Side-chain recognition of a blue copper domain by a nanobody

A surface built mostly from loops rich in proline and valine offers a binder few charges to pair with. Recognition must draw largely on fitting nonpolar side chains together and satisfying exposed backbone groups. This is the problem posed by a site on a blue (type 1) copper domain-containing protein from Nitrososphaerota. All structures and binding effects described here are computed, and none has been tested by experiment.

The target sequence is: MEEAPMEEAPMEEAPMEPETVEVSIPKGTSTPGCEANEKCFIPSTVTTSVGSTVIWTNDDSAAHTVTSGTAVNGPDGVFDSSILMSGKTFEHTFDEAGSYDYFCVVHPWMTGKVIVV

The starting nanobody, of 123 residues, is: QVQLVESGGGLVQAGGSLRLSCAASGATSSLFLITWFRQAPGKEREFVAAVWWKTGVTTYLPSVKGRFTISRDNAKNTVYLQMSSLKPEDTAVYYCGGFARLGLSGPREKMYWGQGTQVTVSS

Modelled complex:
């Protein structure tokens, strides 16, 4: 008669392992409209773990930026792609937990967020 | 409720300088960002420089950084683009754009555009 193995109870949520997450800047975002449905960056909110890398791809034909901060207050200096041309990528590795708002300097209605746990 | 009027364009030799002005009028207290864009014939509109109204923080297109300076005169509600070391590829219509936050509900940013001012750089 074999006893079932003692199952280790989950003590608390373990930190998620670092991952790579992709975000698209889709076609048509250089004109207003995408912000109404949070589709200027897809996905518009990324939740990931400390140590993870997010890769943004500019799938639009217009140039954009991925700039940490908010449009009203401006860049906060945490990350900034500068001008990101069509088809180019920008990546950032998040080494500290927190909530990171970002936007496009060229098209300030375009906003997104990375939540790092 | 905000009007933006550009001026200061013209014909200039390569290596020369121009200062563009963007005069803001109306409900200007709601402006948080003034941006210069340019558009050459057959090309898409291109970001050039921006200044945040409250903080004075600036951002530049990399190809103009060190040659162009954006600034604000608080007393005149006017933003300037000082252009130096001009090149034929800087030829374009330059537009001033303004972004304003209106009210407290939802995303209430509104964009205002000027009519544009022509800059022509001859070789």

Numbering is sequential along each chain and follows no antibody scheme. The nanobody uses its three binding loops, CDR1 to CDR3, and part of its framework, where Phe37, Phe47, Leu61 and Pro62 together cover target Ile83, Val105 and Val106. Each candidate is made from and compared with the reference, the best design so far.

The first candidate combines Phe32Ile in CDR1, Val57Tyr in CDR2 and Arg101Phe in CDR3, and is predicted to bind more weakly than the starting design. Phe32 rests against target Ala71 and Val72, whereas the smaller isoleucine reaches only Val72. Tyr57 still meets target Pro75, but Phe101 loses the arginine's contact with target Val72. Thinner coverage of this loop may explain the decline.

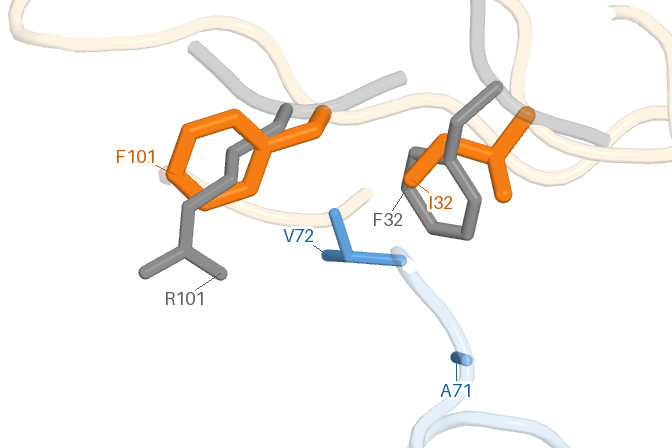
Phe32Ile and Arg101Phe are shown near target Ala71 and Val72, with old side chains gray, new ones orange and target residues blue. In every panel, a dashed line is a polar contact in that particular model; the description keeps to bonds found in a majority of the models.

With Trp52Ile alone, in CDR2, the modelled interaction gets much weaker. The tryptophan hydrogen-bonds to the backbone of target Ala71 and lies against target Gly74, Pro75, Phe103 and Val105. Isoleucine has neither the broad ring nor its hydrogen-bond donor, and the model finds no reliable placement for the variant, which suggests that Trp52 is an anchor.

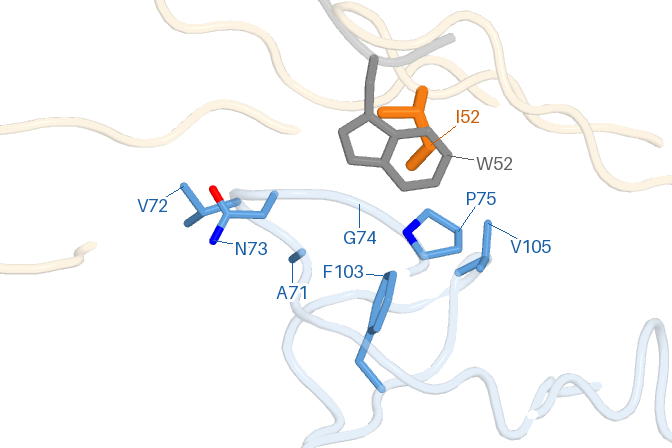
Trp52Ile is shown with target Ala71 to Pro75, Phe103 and Val105.

Leu33Ile in CDR1 is expected to reduce affinity. Isoleucine keeps the leucine's contact with target Pro108 and adds target Ala71, but binder Phe32, Thr59 and Met111 lose target Ala71, Val105 and Pro32, respectively. Branching closer to the backbone may disturb the surrounding fit.

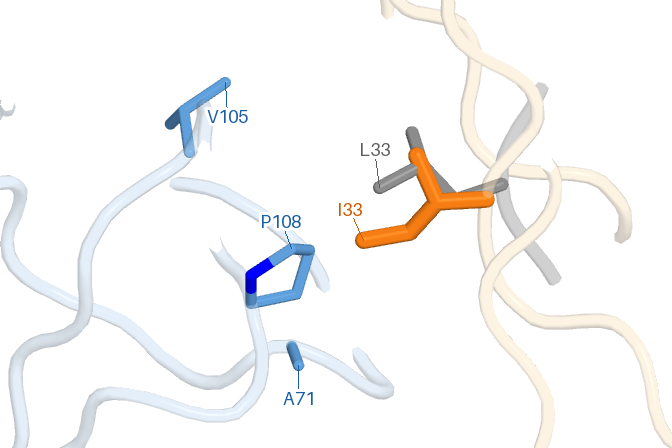
Leu33Ile is shown with target Ala71, Val105 and Pro108.

A candidate carrying Phe32Tyr, Leu33Ile, Thr59Leu and Phe99His is far less likely to bind, by the model. In the reference, CDR2 Thr59 touches target Val105 and CDR3 Phe99 covers target Pro108. The more polar histidine may suit that proline poorly, but no dependable complex emerges to separate the four effects.

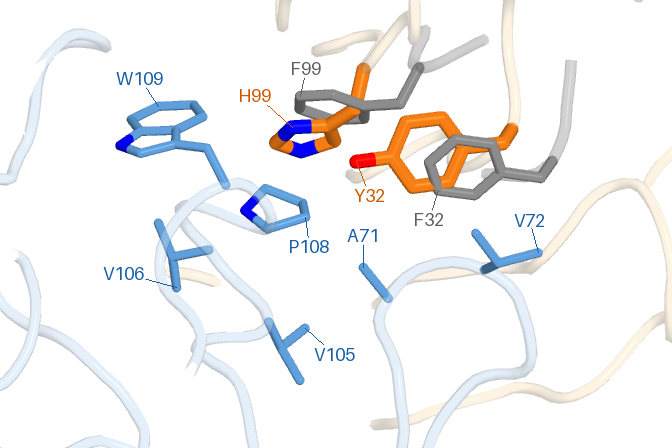
Phe99His and Phe32Tyr are shown near target Ala71, Val72, Pro108 and Trp109.

Lys110Tyr in CDR3 gives a nanobody that is predicted to bind more tightly and becomes the reference. Neither lysine nor tyrosine touches the target consistently here, although binder Phe99 now also reaches target Trp109. The benefit may be indirect, through the conformation of CDR3.

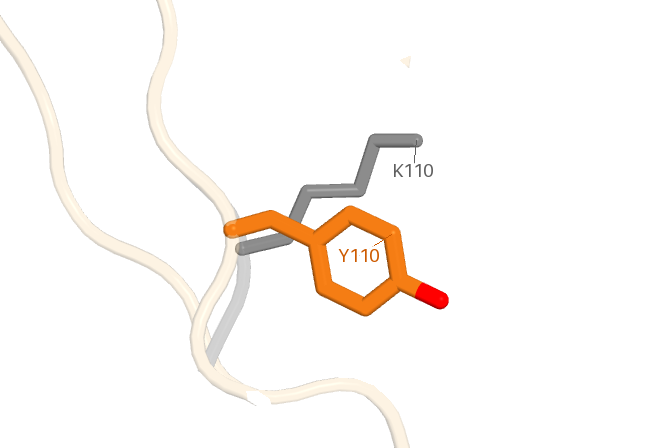
Lys110Tyr is shown with no target residue close enough to draw.

Together, Phe32Leu, Phe99Leu and Arg101Lys are expected to reduce affinity sharply. Leucines replace the ring over target Ala71 and Val72 and the ring over target Pro108 and Trp109, and the binding mode becomes uncertain. Since leucine is also nonpolar, shape may matter as well as hydrophobicity.

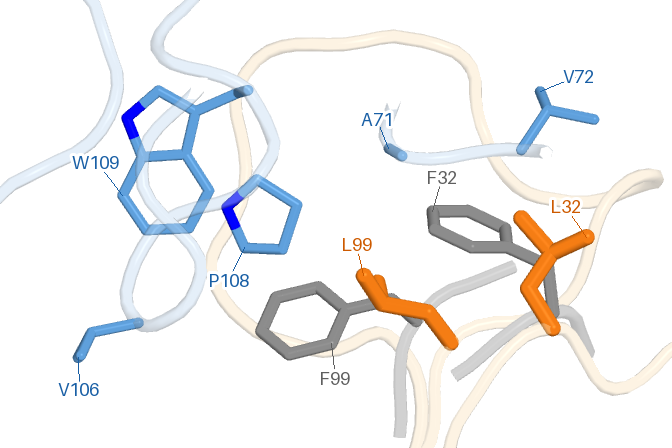
Phe99Leu and Phe32Leu are shown near target Ala71, Val72, Pro108 and Trp109.

The combination of Phe32Tyr, Val57Ala, Phe99Leu and Glu109Tyr is predicted to bind much more weakly. It shortens the side chain beside target Pro75, again removes the Phe99 ring, and replaces a CDR3 glutamate that only grazes the target. Without a trustworthy structure, the cause remains unassigned.

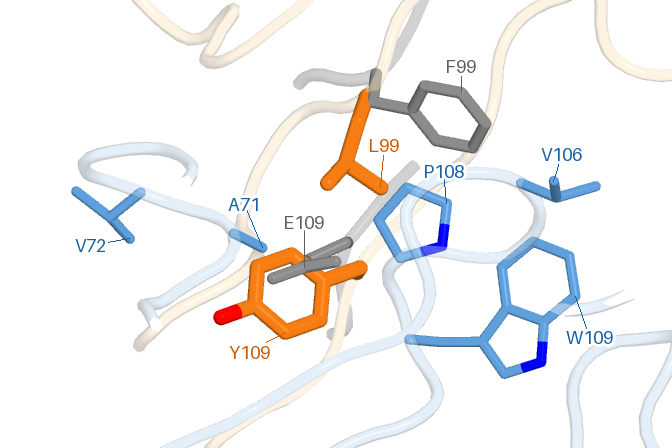
Glu109Tyr and Phe99Leu are shown near target Ala71, Val72, Pro108 and Trp109.

With Phe32Tyr, Trp53Leu, Val57Thr and Gly103Asp, the modelled interaction gets stronger, and all four substitutions join Lys110Tyr in the reference. Tyr32 preserves the aromatic contact with target Ala71 and Val72, while Thr57 meets target Pro75 more lightly than valine does. Binder positions 53 in CDR2 and 103 in CDR3 make no persistent contact before or after, so the contacts leave the gain unexplained.

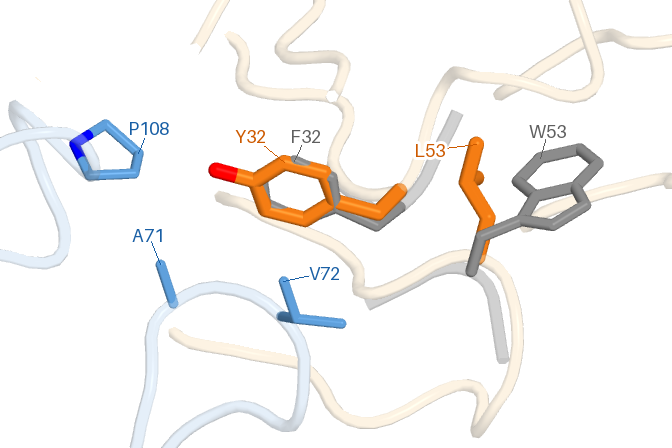
Phe32Tyr and Trp53Leu are shown with target Ala71, Val72 and Pro108.

Leu33Gly, Arg101Gln, Glu109Arg and Met111Asp make the next candidate less likely to bind, by the model. The nanobody shifts, and its Arg109 takes over the contacts that Met111 makes with target Pro32 and Trp109 in the reference. Gly33, Gln101 and Asp111 all disengage, however, and Tyr32 loses target Ala71, losses that plausibly outweigh the gain.

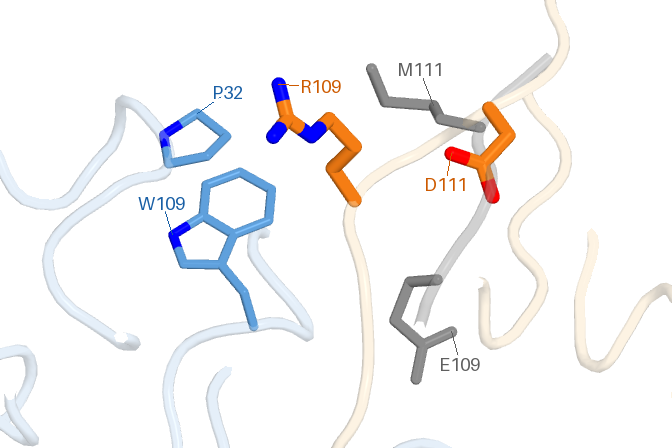
Glu109Arg and Met111Asp are shown near target Pro32 and Trp109, with the old binder laid onto the new pose.

A large reduction in affinity is expected from Leu33Phe, Phe99Asp, Arg101Leu and Glu109Leu together. Binder Leu33 and Phe99 both touch target Pro108, and an aspartate there could put a charge against a nonpolar ring. This remains an inference, because the variant cannot be positioned reliably.

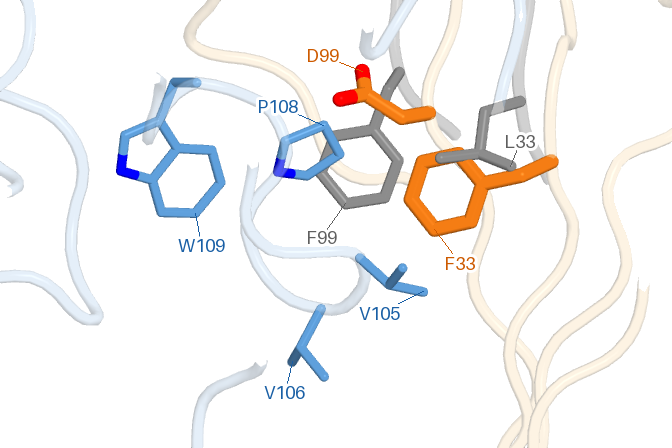
Phe99Asp and Leu33Phe are shown with target Val105, Val106, Pro108 and Trp109.

The candidate with Tyr32Val, Thr59Gly, Phe99His and Arg101Asn is predicted to bind far more weakly. Every replacement is smaller, which probably withdraws surface from target Ala71, Val72 and Pro108 at once. No well-defined complex is available to confirm this.

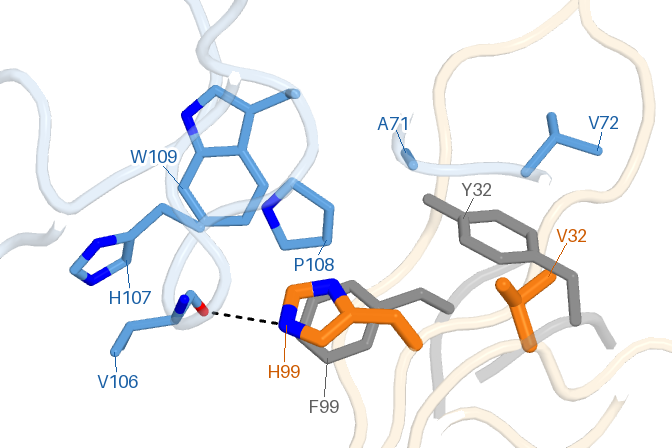
Phe99His and Tyr32Val are shown with target Ala71, Val72 and Val106 to Trp109.

When Tyr32Phe, Thr59Asn, Phe99Trp and Met111Leu are combined, the modelled interaction gets much weaker. Phe32 retains the tyrosine's contacts, Asn59 gains a hydrogen bond to target Asp80, and Trp99 covers target Pro108 and Trp109. Against this, Leu111 loses target Pro32 and Trp109, and Arg101 leaves target Val72. The added hydrogen bond apparently cannot offset the other changes.

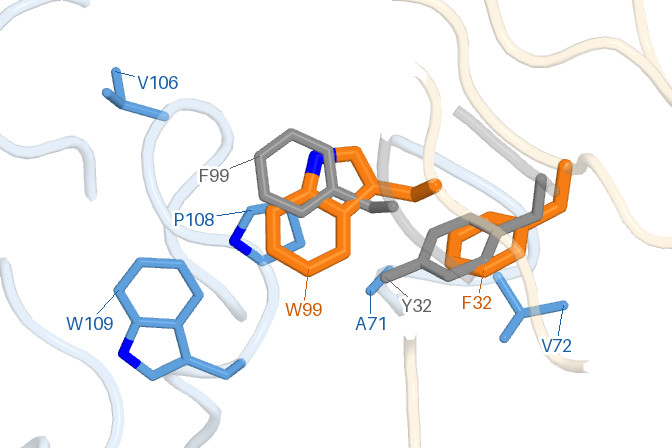
Tyr32Phe and Phe99Trp are shown near target Ala71, Val72, Pro108 and Trp109.

Ala100Thr in CDR3 is expected to reduce affinity. Neither residue has a stable target partner, yet binder Met111 loses target Pro32. The larger, branched side chain may alter how the loop sits.

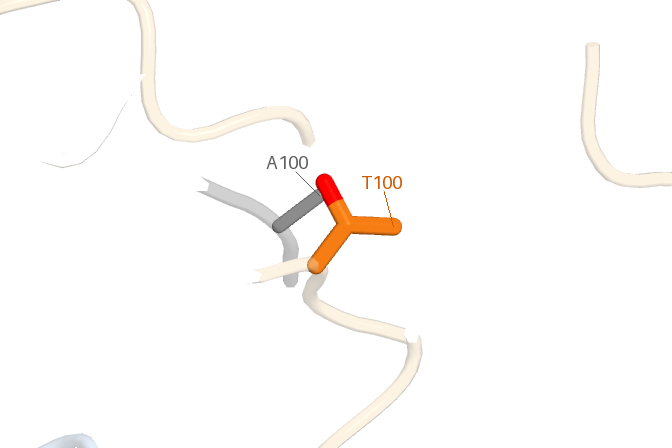
Ala100Thr is shown with no target residue near enough to draw.

By the model, a nanobody with Tyr32Val, Trp52Val, Phe99Ser and Met111Phe is much less likely to bind. An aromatic contact is removed from each CDR, along with the hydrogen bond to target Ala71, and no convincing binding mode remains. Given the Trp52Ile result, losing the tryptophan might alone suffice.

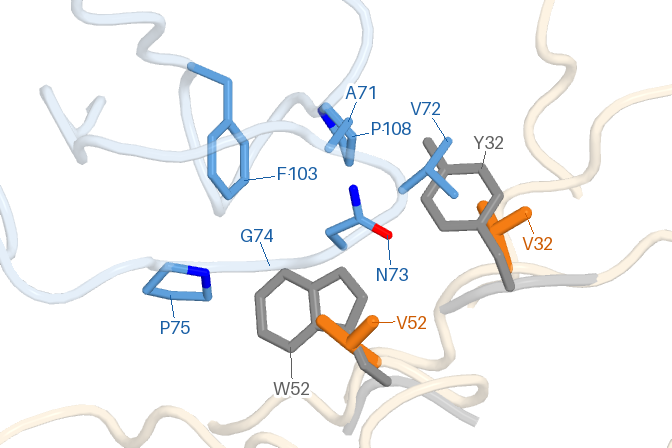
Trp52Val and Tyr32Val are shown near target Ala71 to Pro75, with the variant laid onto the earlier design's pose.

Tyr32Trp alone is predicted to make the nanobody bind much more weakly. Like tyrosine, tryptophan contacts target Ala71 and Val72, but binder Met111 loses target Pro32. The bulkier ring may strain the overall fit, although the contacts hardly account for so large an effect.

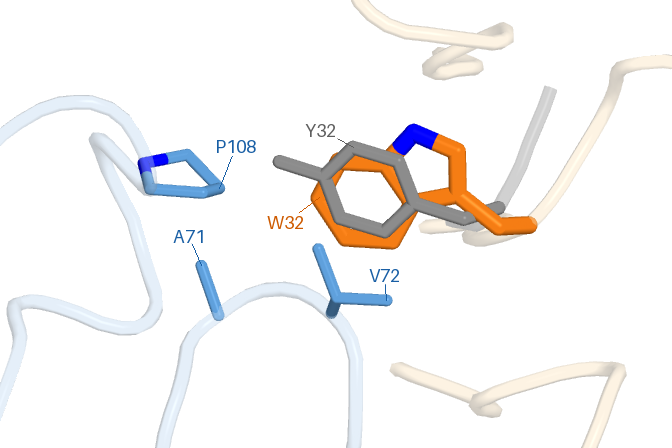
Tyr32Trp is shown with target Ala71, Val72 and Pro108.

The CDR3 substitutions Gly106Glu, Glu109Tyr and Met111Tyr make the modelled interaction much weaker. Glu106 stays off the target, and Tyr109 settles against target Trp109. Tyr111 keeps target Pro32 but gives up Trp109, while Arg101 loses target Val72. The two new rings may compete for space.

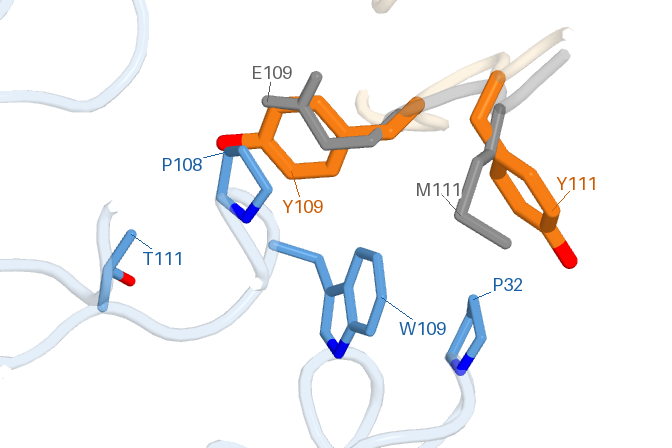
Met111Tyr and Glu109Tyr are shown near target Pro32, Pro108 and Trp109.

Arg101Lys leaves predicted affinity essentially unchanged, and the reference keeps its arginine. Lysine only brushes target Val72, which suggests that the arginine's fuller contact contributes little.

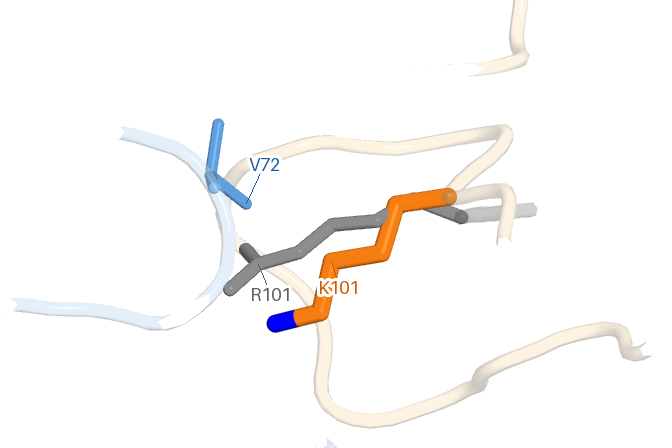
Arg101Lys is shown beside target Val72.

Leu33Ser, Leu104Arg and Met111Tyr together are expected to enhance affinity, and all three are retained. The nanobody shifts, and Tyr111 trades target Pro32 for Pro108, keeps Trp109 and hydrogen-bonds to the backbone of target Val106. Binder Lys54 and Thr55 gain hydrogen bonds to target Asn73. Ser33, Phe37 and Arg101 release target Pro108, Val106 and Val72, respectively, and CDR3 position 104 remains out of contact. The small serine may make room for the tyrosine, which would fit the poorer result of Met111Tyr alongside Leu33, but no candidate isolates this.

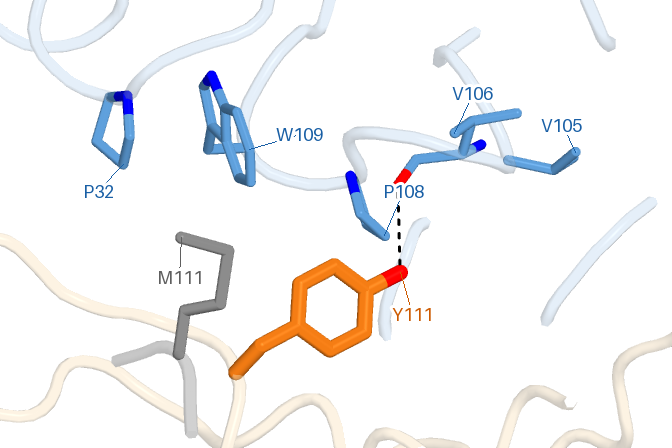
Met111Tyr is shown with target Pro32, Val105, Val106, Pro108 and Trp109.

This candidate is the best overall and is predicted to bind much more tightly than the starting design. It carries Phe32Tyr, Leu33Ser, Trp53Leu, Val57Thr, Gly103Asp, Leu104Arg, Lys110Tyr and Met111Tyr. In its confidently modelled interface, binder Arg108 forms a salt bridge with target Glu35, while Tyr110 hydrogen-bonds to that glutamate and lies against target Pro32 and Trp109.

Its sequence is: QVQLVESGGGLVQAGGSLRLSCAASGATSSLYSITWFRQAPGKEREFVAAVWLKTGTTTYLPSVKGRFTISRDNAKNTVYLQMSSLKPEDTAVYYCGGFARLDRSGPREYYYWGQGTQVTVSS

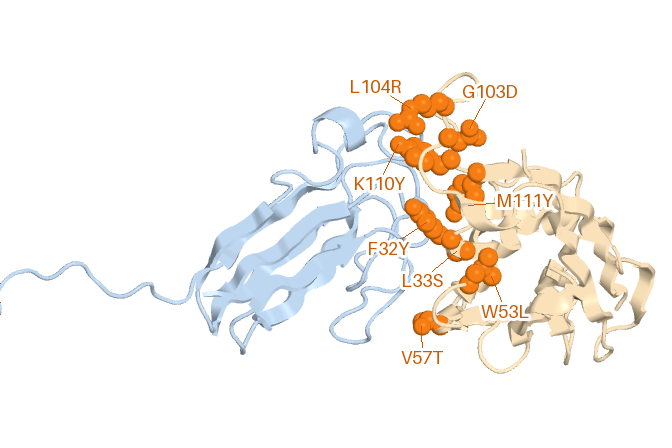
The final complex is shown with the target pale blue, the binder pale orange and side chains that differ from the start as orange spheres.

For this target, the predictions favor aromatic side chains over the nonpolar loops, supported by hydrogen bonds to the backbone. The binder's core comprises Trp52 on the target's Ala71 to Pro75 loop, Tyr32 on target Val72, framework Phe47 on target Ile83, Val105 and Val106, and Phe99, Tyr110 and Tyr111 around target Pro108 and Trp109. Tyr111 is favored in the company of Ser33 and Arg104. Polar side chains at binder positions 54, 55 and 108 pair with target Asn73 and Glu35. The predictions argue against an aliphatic residue at binder position 52, tryptophan at 32, isoleucine at 33 and threonine at 100. They also favor keeping Phe99, since every candidate that replaces it fares much worse, although it is never changed alone.